Designing a minibinder against an aldehyde-activating protein

This site on an aldehyde-activating protein from Pseudomonadota poses a mixed chemical problem. Methionines, prolines and other nonpolar residues lie among arginines and lysines, spread over strands and loops. A binder must cover the greasy surfaces without stranding charges or backbone groups away from water.

Target sequence: MRPCSNRSFPPSMKEHPMSQHQGQCHCGAIRYLLKMKPMRVVNCHCNFCRSHTGAPFSTFAAVAQTRFEIEMGEEHLSRYKVGERGIKHFCSQCGTPLFNQNHKFPGLNMVYLGTLANAHNFTPAINVWCDSKLDWVDGVGTIESKGQGVERS

Starting sequence of the 64-residue minibinder: DLKYFKEEDREEVRKMLAAFKDYIMHIGESKLSEKEIHKLRKKLLKKFKENGLTEDYMWDTLNQ

Here is the predicted structure of the unmutated complex.
């Protein structure tokens, strides 16, 4: 908090409860809060994003580090250094990847969208590293779809 | 927009905000080098602080 002799503050010095978004790891041991809406939502198709999660690509919500807060379970937050400048943060209890930091994105946390409670409210705005994208991803919506799991008849 | 900045800083800050926002919009595929991004962030934050503004205010401004 900055001392100020003025009676008014810039709008950004107010907390905005409606701009807060909660997330957690699978087991619930770590809970976090985003104190801003994501600045960008990104699908990354690079080989790192594929190999480190085992998923075909990763979807991130980019948020300022100063607007990201661990509310609970910080003692369970583990780090894995990736290359020279990347740090993957995950839950030591269940393995859920939560957010990444990288020198290439100074001041940002790249939060795994799927760990946000309201993930369905956010749509990716850009696909990056598409030269490495798995070809079938563009057609995922055309594959036979079930509302729930597959049952044996 | 930039009313909380000293008048002599406004044009420089406007240019830096535009450049950093462009970087955010093209995250991962920006034309700016890693070195240039780090320098830009440090300069932008310095200008905000010199004008009595917080880092949080800087990020809120970028997210408009």
């Amino acid at each position: 908090m900055r001392p100020c002799s003025n009676r008014s503050f810039p709008p950004s010095m107010k907390e905005h409860p409606m701009s807060q978004h909660q997330g957690q790891c699978h087991c619930g041991a770590i809970r976090y809060l985003l104190k801003m809406k994501p600045m960008r939502v990104v699908n990354c198709h690079c080989n790192f994003c594929r190999s480190h999660t085992g998923a075909p690509f990763s979807t991130f919500a980019a948020v300022a580090q100063t607007r990201f807060e661990i509310e609970m379970g910080e003692e369970h937050l583990s780090r894995y250094k990736v290359g020279e400048r990347g740090i993957k943060h995950f839950c030591s209890q269940c393995g859920t990847p939560l957010f990444n930091q990288n020198h290439k994105f100074p001041g940002l946390n790249m939060v795994y969208l799927g760990t946000l409670a309201n993930a369905h409210n956010f749509t990716p705005a850009i696909n990056v590293w598409c030269d490495s994208k798995l070809d079938w991803v563009d057609g995922v919506g055309t594959i036979e779809s079930k509302g729930q799991g597959v049952e044996r008849s | 927009d930039l009313k909380y900045f000293k008048e002599e800083d406004r044009e420089e800050v406007r240019k830096m905000l535009a450049a950093f926002k462009d970087y955010i919009m093209h995250i991962g595929e920006s034309k700016l080098s890693e070195k240039e991004i780090h320098k830009l962030r440090k300069k932008l934050l310095k200008k905000f602080k010199e004008n009595g503004l917080t880092e949080d205010y800087m990020w809120d401004t970028l997210n408009q």

All structures and outcomes here are computed, so each verdict reflects a prediction rather than a measured affinity. Every mutation is in the binder, and each mutant is compared with the parent sequence, the best design up to that point.

1. Glutamate 55, in helix 3 and resting against target Thr66, changes to lysine. There is reason to expect binding that is neither stronger nor weaker, and the parent sequence stands. Lys55 finds no lasting partner, while contacts shift around binder Tyr23, Ile24, Ile27 and Glu29. The glutamate's contact probably contributes little.

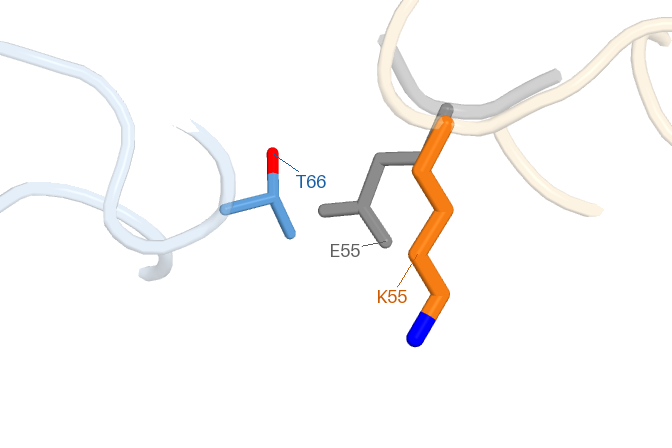
Glutamate 55 to lysine near target Thr66, with the old side chain gray, the new one orange and target residues blue. Throughout, dashed lines are the polar contacts of just the one model drawn; the text goes by what most predictions agree on, which may be fewer bonds.

2. Aspartate 56 becomes histidine. The aspartate, in helix 3, hydrogen-bonds to target Thr66 and lies against target Arg67. The change seems to hurt predicted binding and is dropped. His56 touches both residues but hydrogen-bonds to Arg67 instead. A carboxylate plausibly suits this hydroxyl and positive charge better than a mostly neutral ring does.

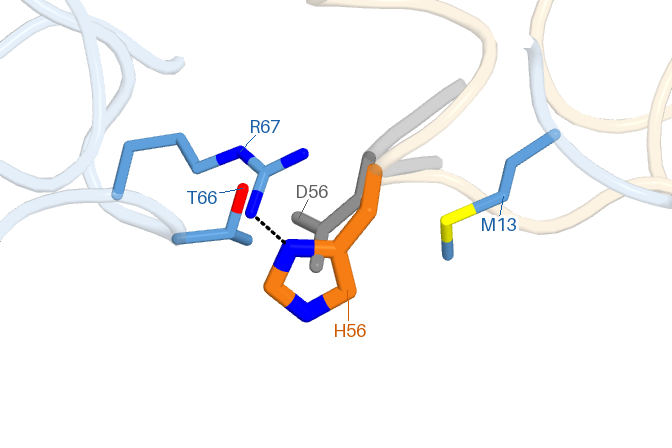
Aspartate 56 to histidine, with target Met13, Thr66 and Arg67.

3. Tryptophan 59, in helix 3, covers target Met39, Ala64, Gly107 and Leu108. If it becomes tyrosine, the binder is predicted to bind better, and this mutant becomes the parent sequence. Tyr59 keeps only the Met39 and Ala64 contacts. The smaller ring may fit more comfortably, though the contacts alone do not explain the gain.

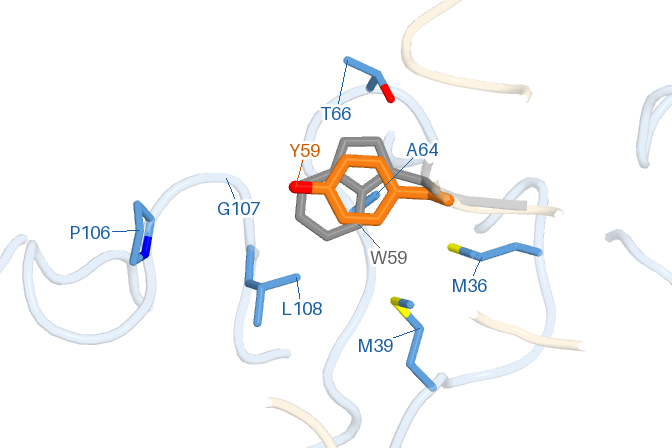
Tryptophan 59 to tyrosine, with target residues including Met39, Ala64, Gly107 and Leu108.

4. Asparagine 63 becomes alanine. Near the end of helix 3, the asparagine touches target Met36, Lys37 and Met39 and hydrogen-bonds to the Lys37 backbone. The mutant is predicted to bind more loosely, so asparagine stays. Ala63 only grazes those residues, and its methyl group cannot replace the hydrogen bond, which likely explains the loss.

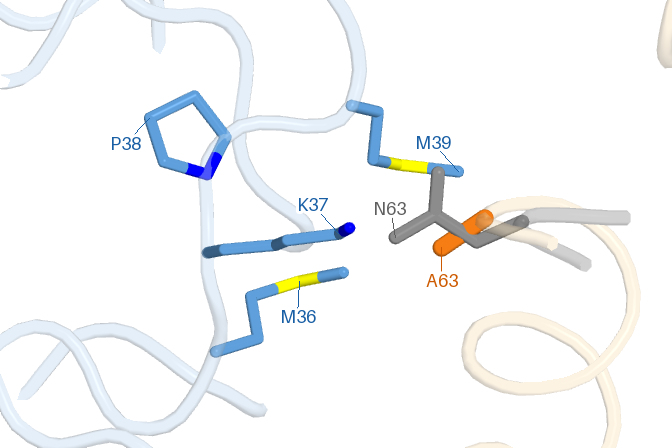
Asparagine 63 to alanine, beside target Met36 through Met39.

5. Tyrosine 57, in helix 3 and leaning on target Pro11, changes to methionine. Computed binding comes out about equal to that of the parent sequence, which is retained. Met57 makes no persistent target contact, suggesting that the ring's contact with proline is dispensable.

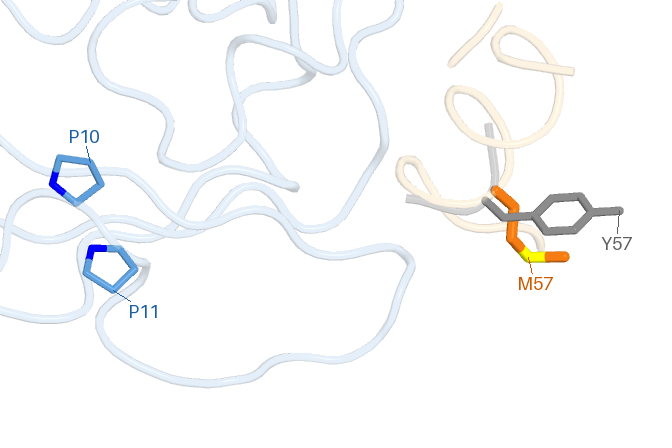
Tyrosine 57 to methionine, with target Pro10 and Pro11.

6. Leucine 62, in helix 3 against target Met39, changes to tryptophan. Predicted binding goes down, and leucine stays. Trp62 still meets Met39, and binder Tyr59 gains contacts, but binder Glu55, Asp56 and Asn63 lose their packing against target Thr66, Arg67 and Met36, respectively. The bulky ring may disturb how the helix sits.

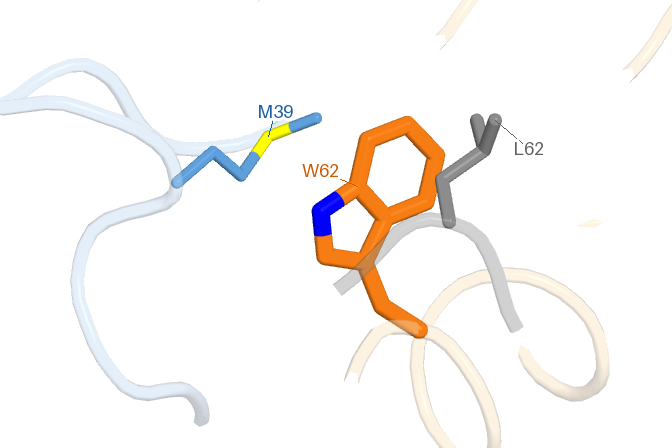
Leucine 62 to tryptophan, beside target Met39.

7. Arginine 41, in helix 2 and lying against target Pro106, changes to lysine. Weaker binding is expected, so arginine is kept. Lys41 preserves both the charge and the proline contact, leaving the cause unclear. Arginine's longer reach or flat guanidinium group may matter.

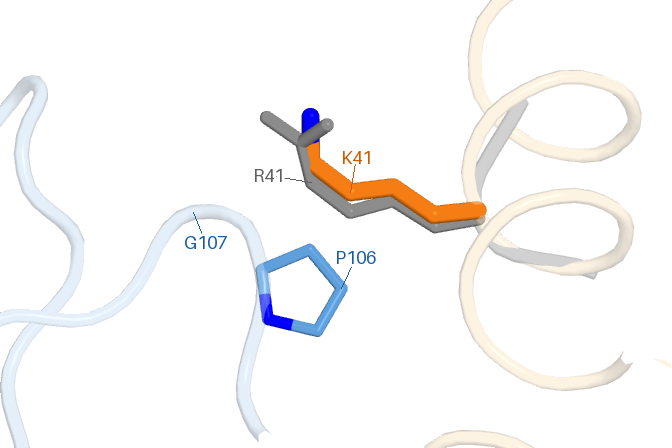
Arginine 41 to lysine, with target Pro106 and Gly107.

8. Tyrosine 57, the neighbor of target Pro11, now changes to tryptophan. This seems to do nothing for modelled binding, and tyrosine stays. Trp57 touches target Pro10 instead. Together with the methionine mutant, this suggests a tolerant position where a larger ring earns nothing.

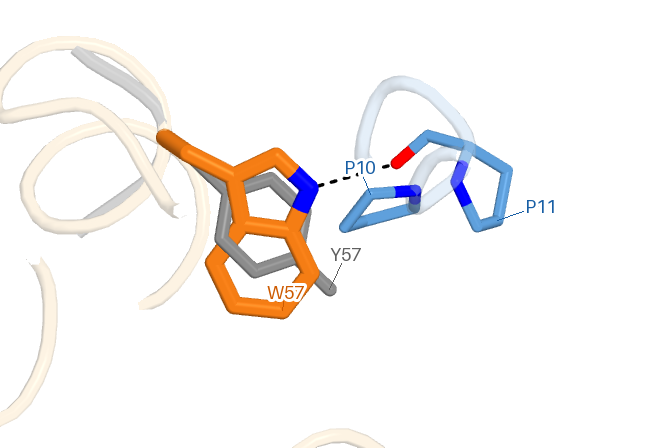
Tyrosine 57 to tryptophan, with target Pro10 and Pro11.

9. Tyrosine 4, in a binder loop, rests on target Pro10. If it becomes phenylalanine, the binder is expected to bind equally well, and the parent sequence stands. Phe4 lacks the hydroxyl and holds no stable target contact, so neither appears important.

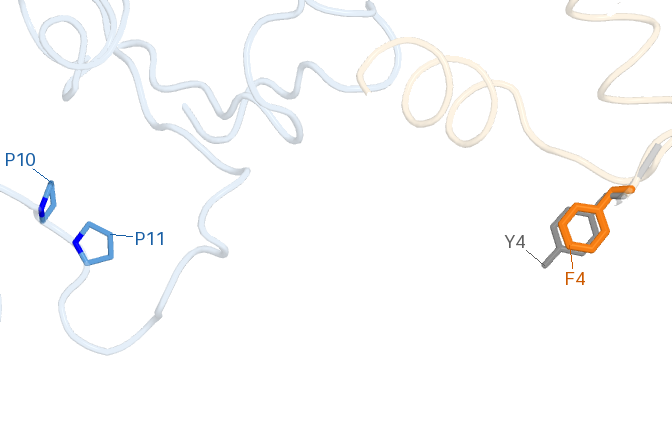
Tyrosine 4 to phenylalanine, with target Pro10 and Pro11.

10. Tyrosine 4 changes to methionine, removing the ring that meets target Pro10. Predicted binding is on par with the parent sequence, which is kept. Met4 also has no lasting partner, supporting the inference that this position does little at the interface.

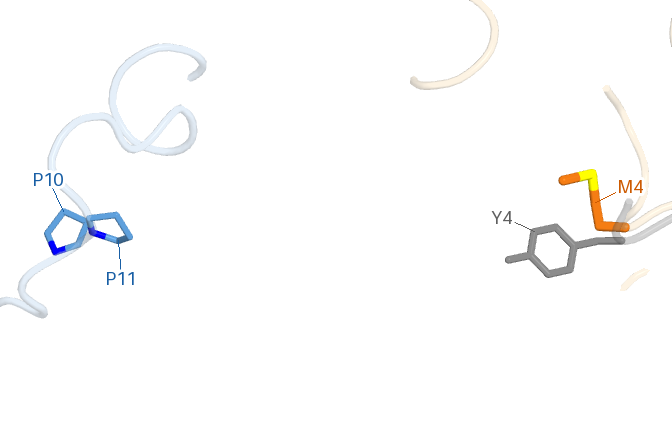
Tyrosine 4 to methionine, with target Pro10 and Pro11.

11. Histidine 38 becomes glutamine. From helix 2, the histidine hydrogen-bonds to the backbone of target His103 and touches target Pro106. Computed binding comes out weaker, and histidine stays. Gln38 keeps the proline contact but loses the bond, perhaps because its amide has a different geometry. A new hydrogen bond from binder Tyr23 to the target Phe105 backbone apparently fails to compensate.

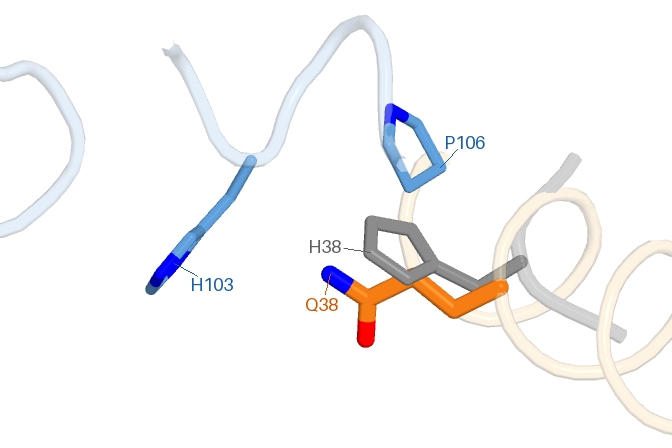
Histidine 38 to glutamine, with target His103 and Pro106.

12. Methionine 25, in helix 1, becomes tyrosine. The methionine lies against target Arg40 and hydrogen-bonds to it through the binder backbone. Predicted binding is flat, so methionine remains. Tyr25 preserves both interactions, and binder Ile27 also reaches Arg40. The tolerance may reflect a bond that needs no particular side chain.

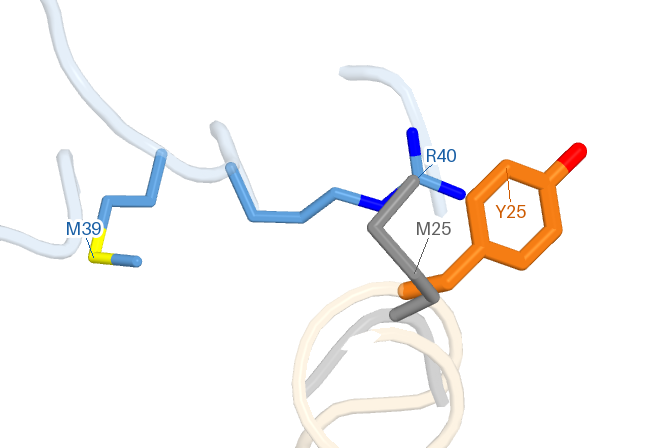
Methionine 25 to tyrosine, with target Met39 and Arg40.

13. Histidine 26, in helix 1 and only brushing target Ile126, changes to asparagine. There is reason to expect stronger binding, and the mutant becomes the parent sequence. Asn26 is just as peripheral, but neighboring binder Ile27 trades target Met110 for target Arg40 and Val128. The benefit may therefore be indirect, arising from how the adjoining loop settles.

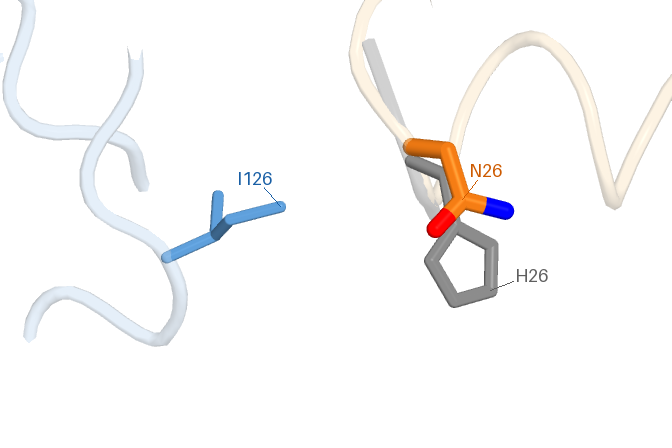
Histidine 26 to asparagine, near target Ile126.

14. Glutamate 34 becomes lysine. The glutamate, in helix 2, forms a salt bridge with target Arg85 and touches target His103 and Lys104. The change seems to hurt predicted binding and is discarded. Lys34 loses the bridge and scarcely reaches the other residues, probably because this basic patch repels another positive charge.

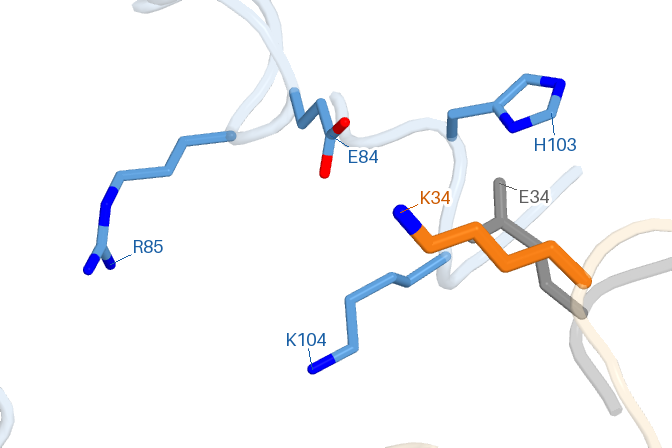
Glutamate 34 to lysine, with target Glu84, Arg85, His103 and Lys104.

15. Leucine 62 sits against target Met39. If it becomes arginine, the binder is predicted to bind far worse, so leucine stays. Arg62 has no steady partner. Binder Asp60 loses its salt bridge to target Arg67, and binder Asn63 loses its contact with target Met36 and its bond to the target Lys37 backbone. As with tryptophan, a poor fit seems to unsettle helix 3, here perhaps aggravated by charge beside a nonpolar surface.

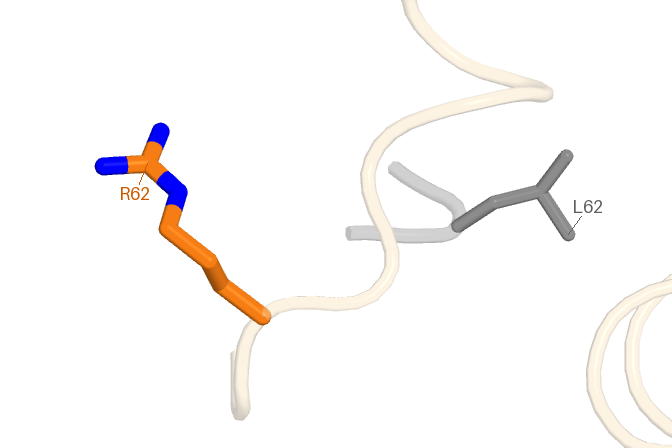
Leucine 62 to arginine, with the parent binder superimposed on the mutant's pose.

16. Histidine 38, bonded to the target His103 backbone and touching target Pro106, changes to isoleucine. The mutant is predicted to bind more loosely and is set aside. Ile38 keeps the proline contact, but its side chain cannot hydrogen-bond. Glutamine loses the same bond, which strengthens the case that this interaction matters.

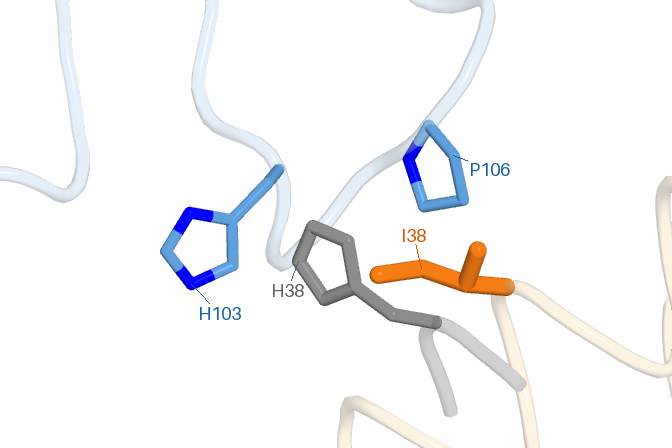
Histidine 38 to isoleucine, with target His103 and Pro106.

17. Isoleucine 27, in the loop after helix 1, becomes methionine. The isoleucine contacts target Arg40, Val42, Phe105 and Val128. Computed binding comes out stronger than for the parent sequence, and the mutation is kept. Met27 retains those partners and adds target Met110. Its longer, flexible chain probably fills this largely nonpolar patch more completely.

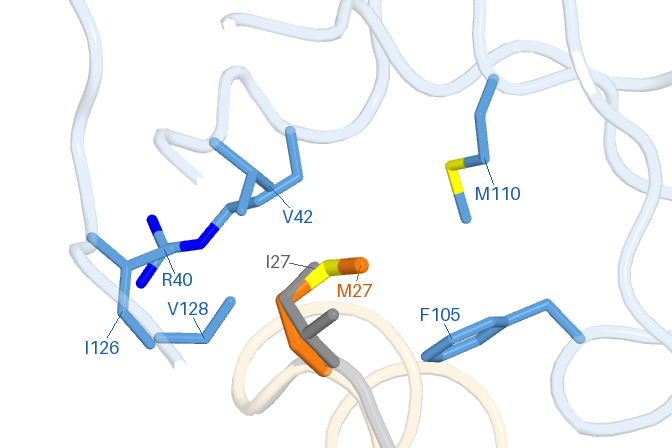
Isoleucine 27 to methionine, with target Arg40, Val42, Phe105, Met110, Ile126 and Val128.

The best design overall combines tryptophan 59 to tyrosine, histidine 26 to asparagine and isoleucine 27 to methionine. It is predicted to bind far better than the starting design, with a confidently modelled interface.

Final sequence: DLKYFKEEDREEVRKMLAAFKDYIMNMGESKLSEKEIHKLRKKLLKKFKENGLTEDYMYDTLNQ

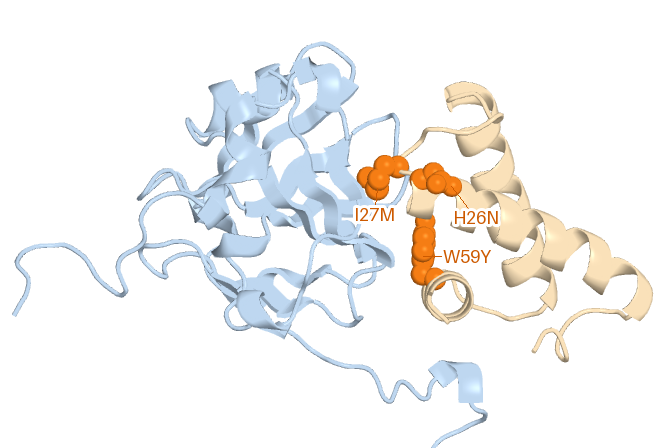
The final complex, with the target pale blue, the binder pale orange and side chains that differ from the start as orange spheres.

On this target's nonpolar surfaces, the predictions favor fit over bulk: flexible binder Met27 against target Val42, Phe105, Met110 and Val128, and binder Tyr59 and Leu62 against target Met39. They also prefer binder Arg41 to lysine beside target Pro106, and binder Asn26 to histidine, perhaps for its effect on the loop.

Among polar contacts, they favor binder His38 and Asn63, which hydrogen-bond to the target backbone, and acidic binder Glu34 and Asp56, facing target Arg85 and Arg67. Binder Tyr23, Ile24, Ile37 and Asp60 also sit in the modelled interface but remain untested. Binder positions 4, 25, 55 and 57 tolerate the substitutions tried. The predictions argue against replacing the acids at 34 and 56, giving up the bonds to the target backbone, or placing bulk, and especially positive charge, at binder position 62.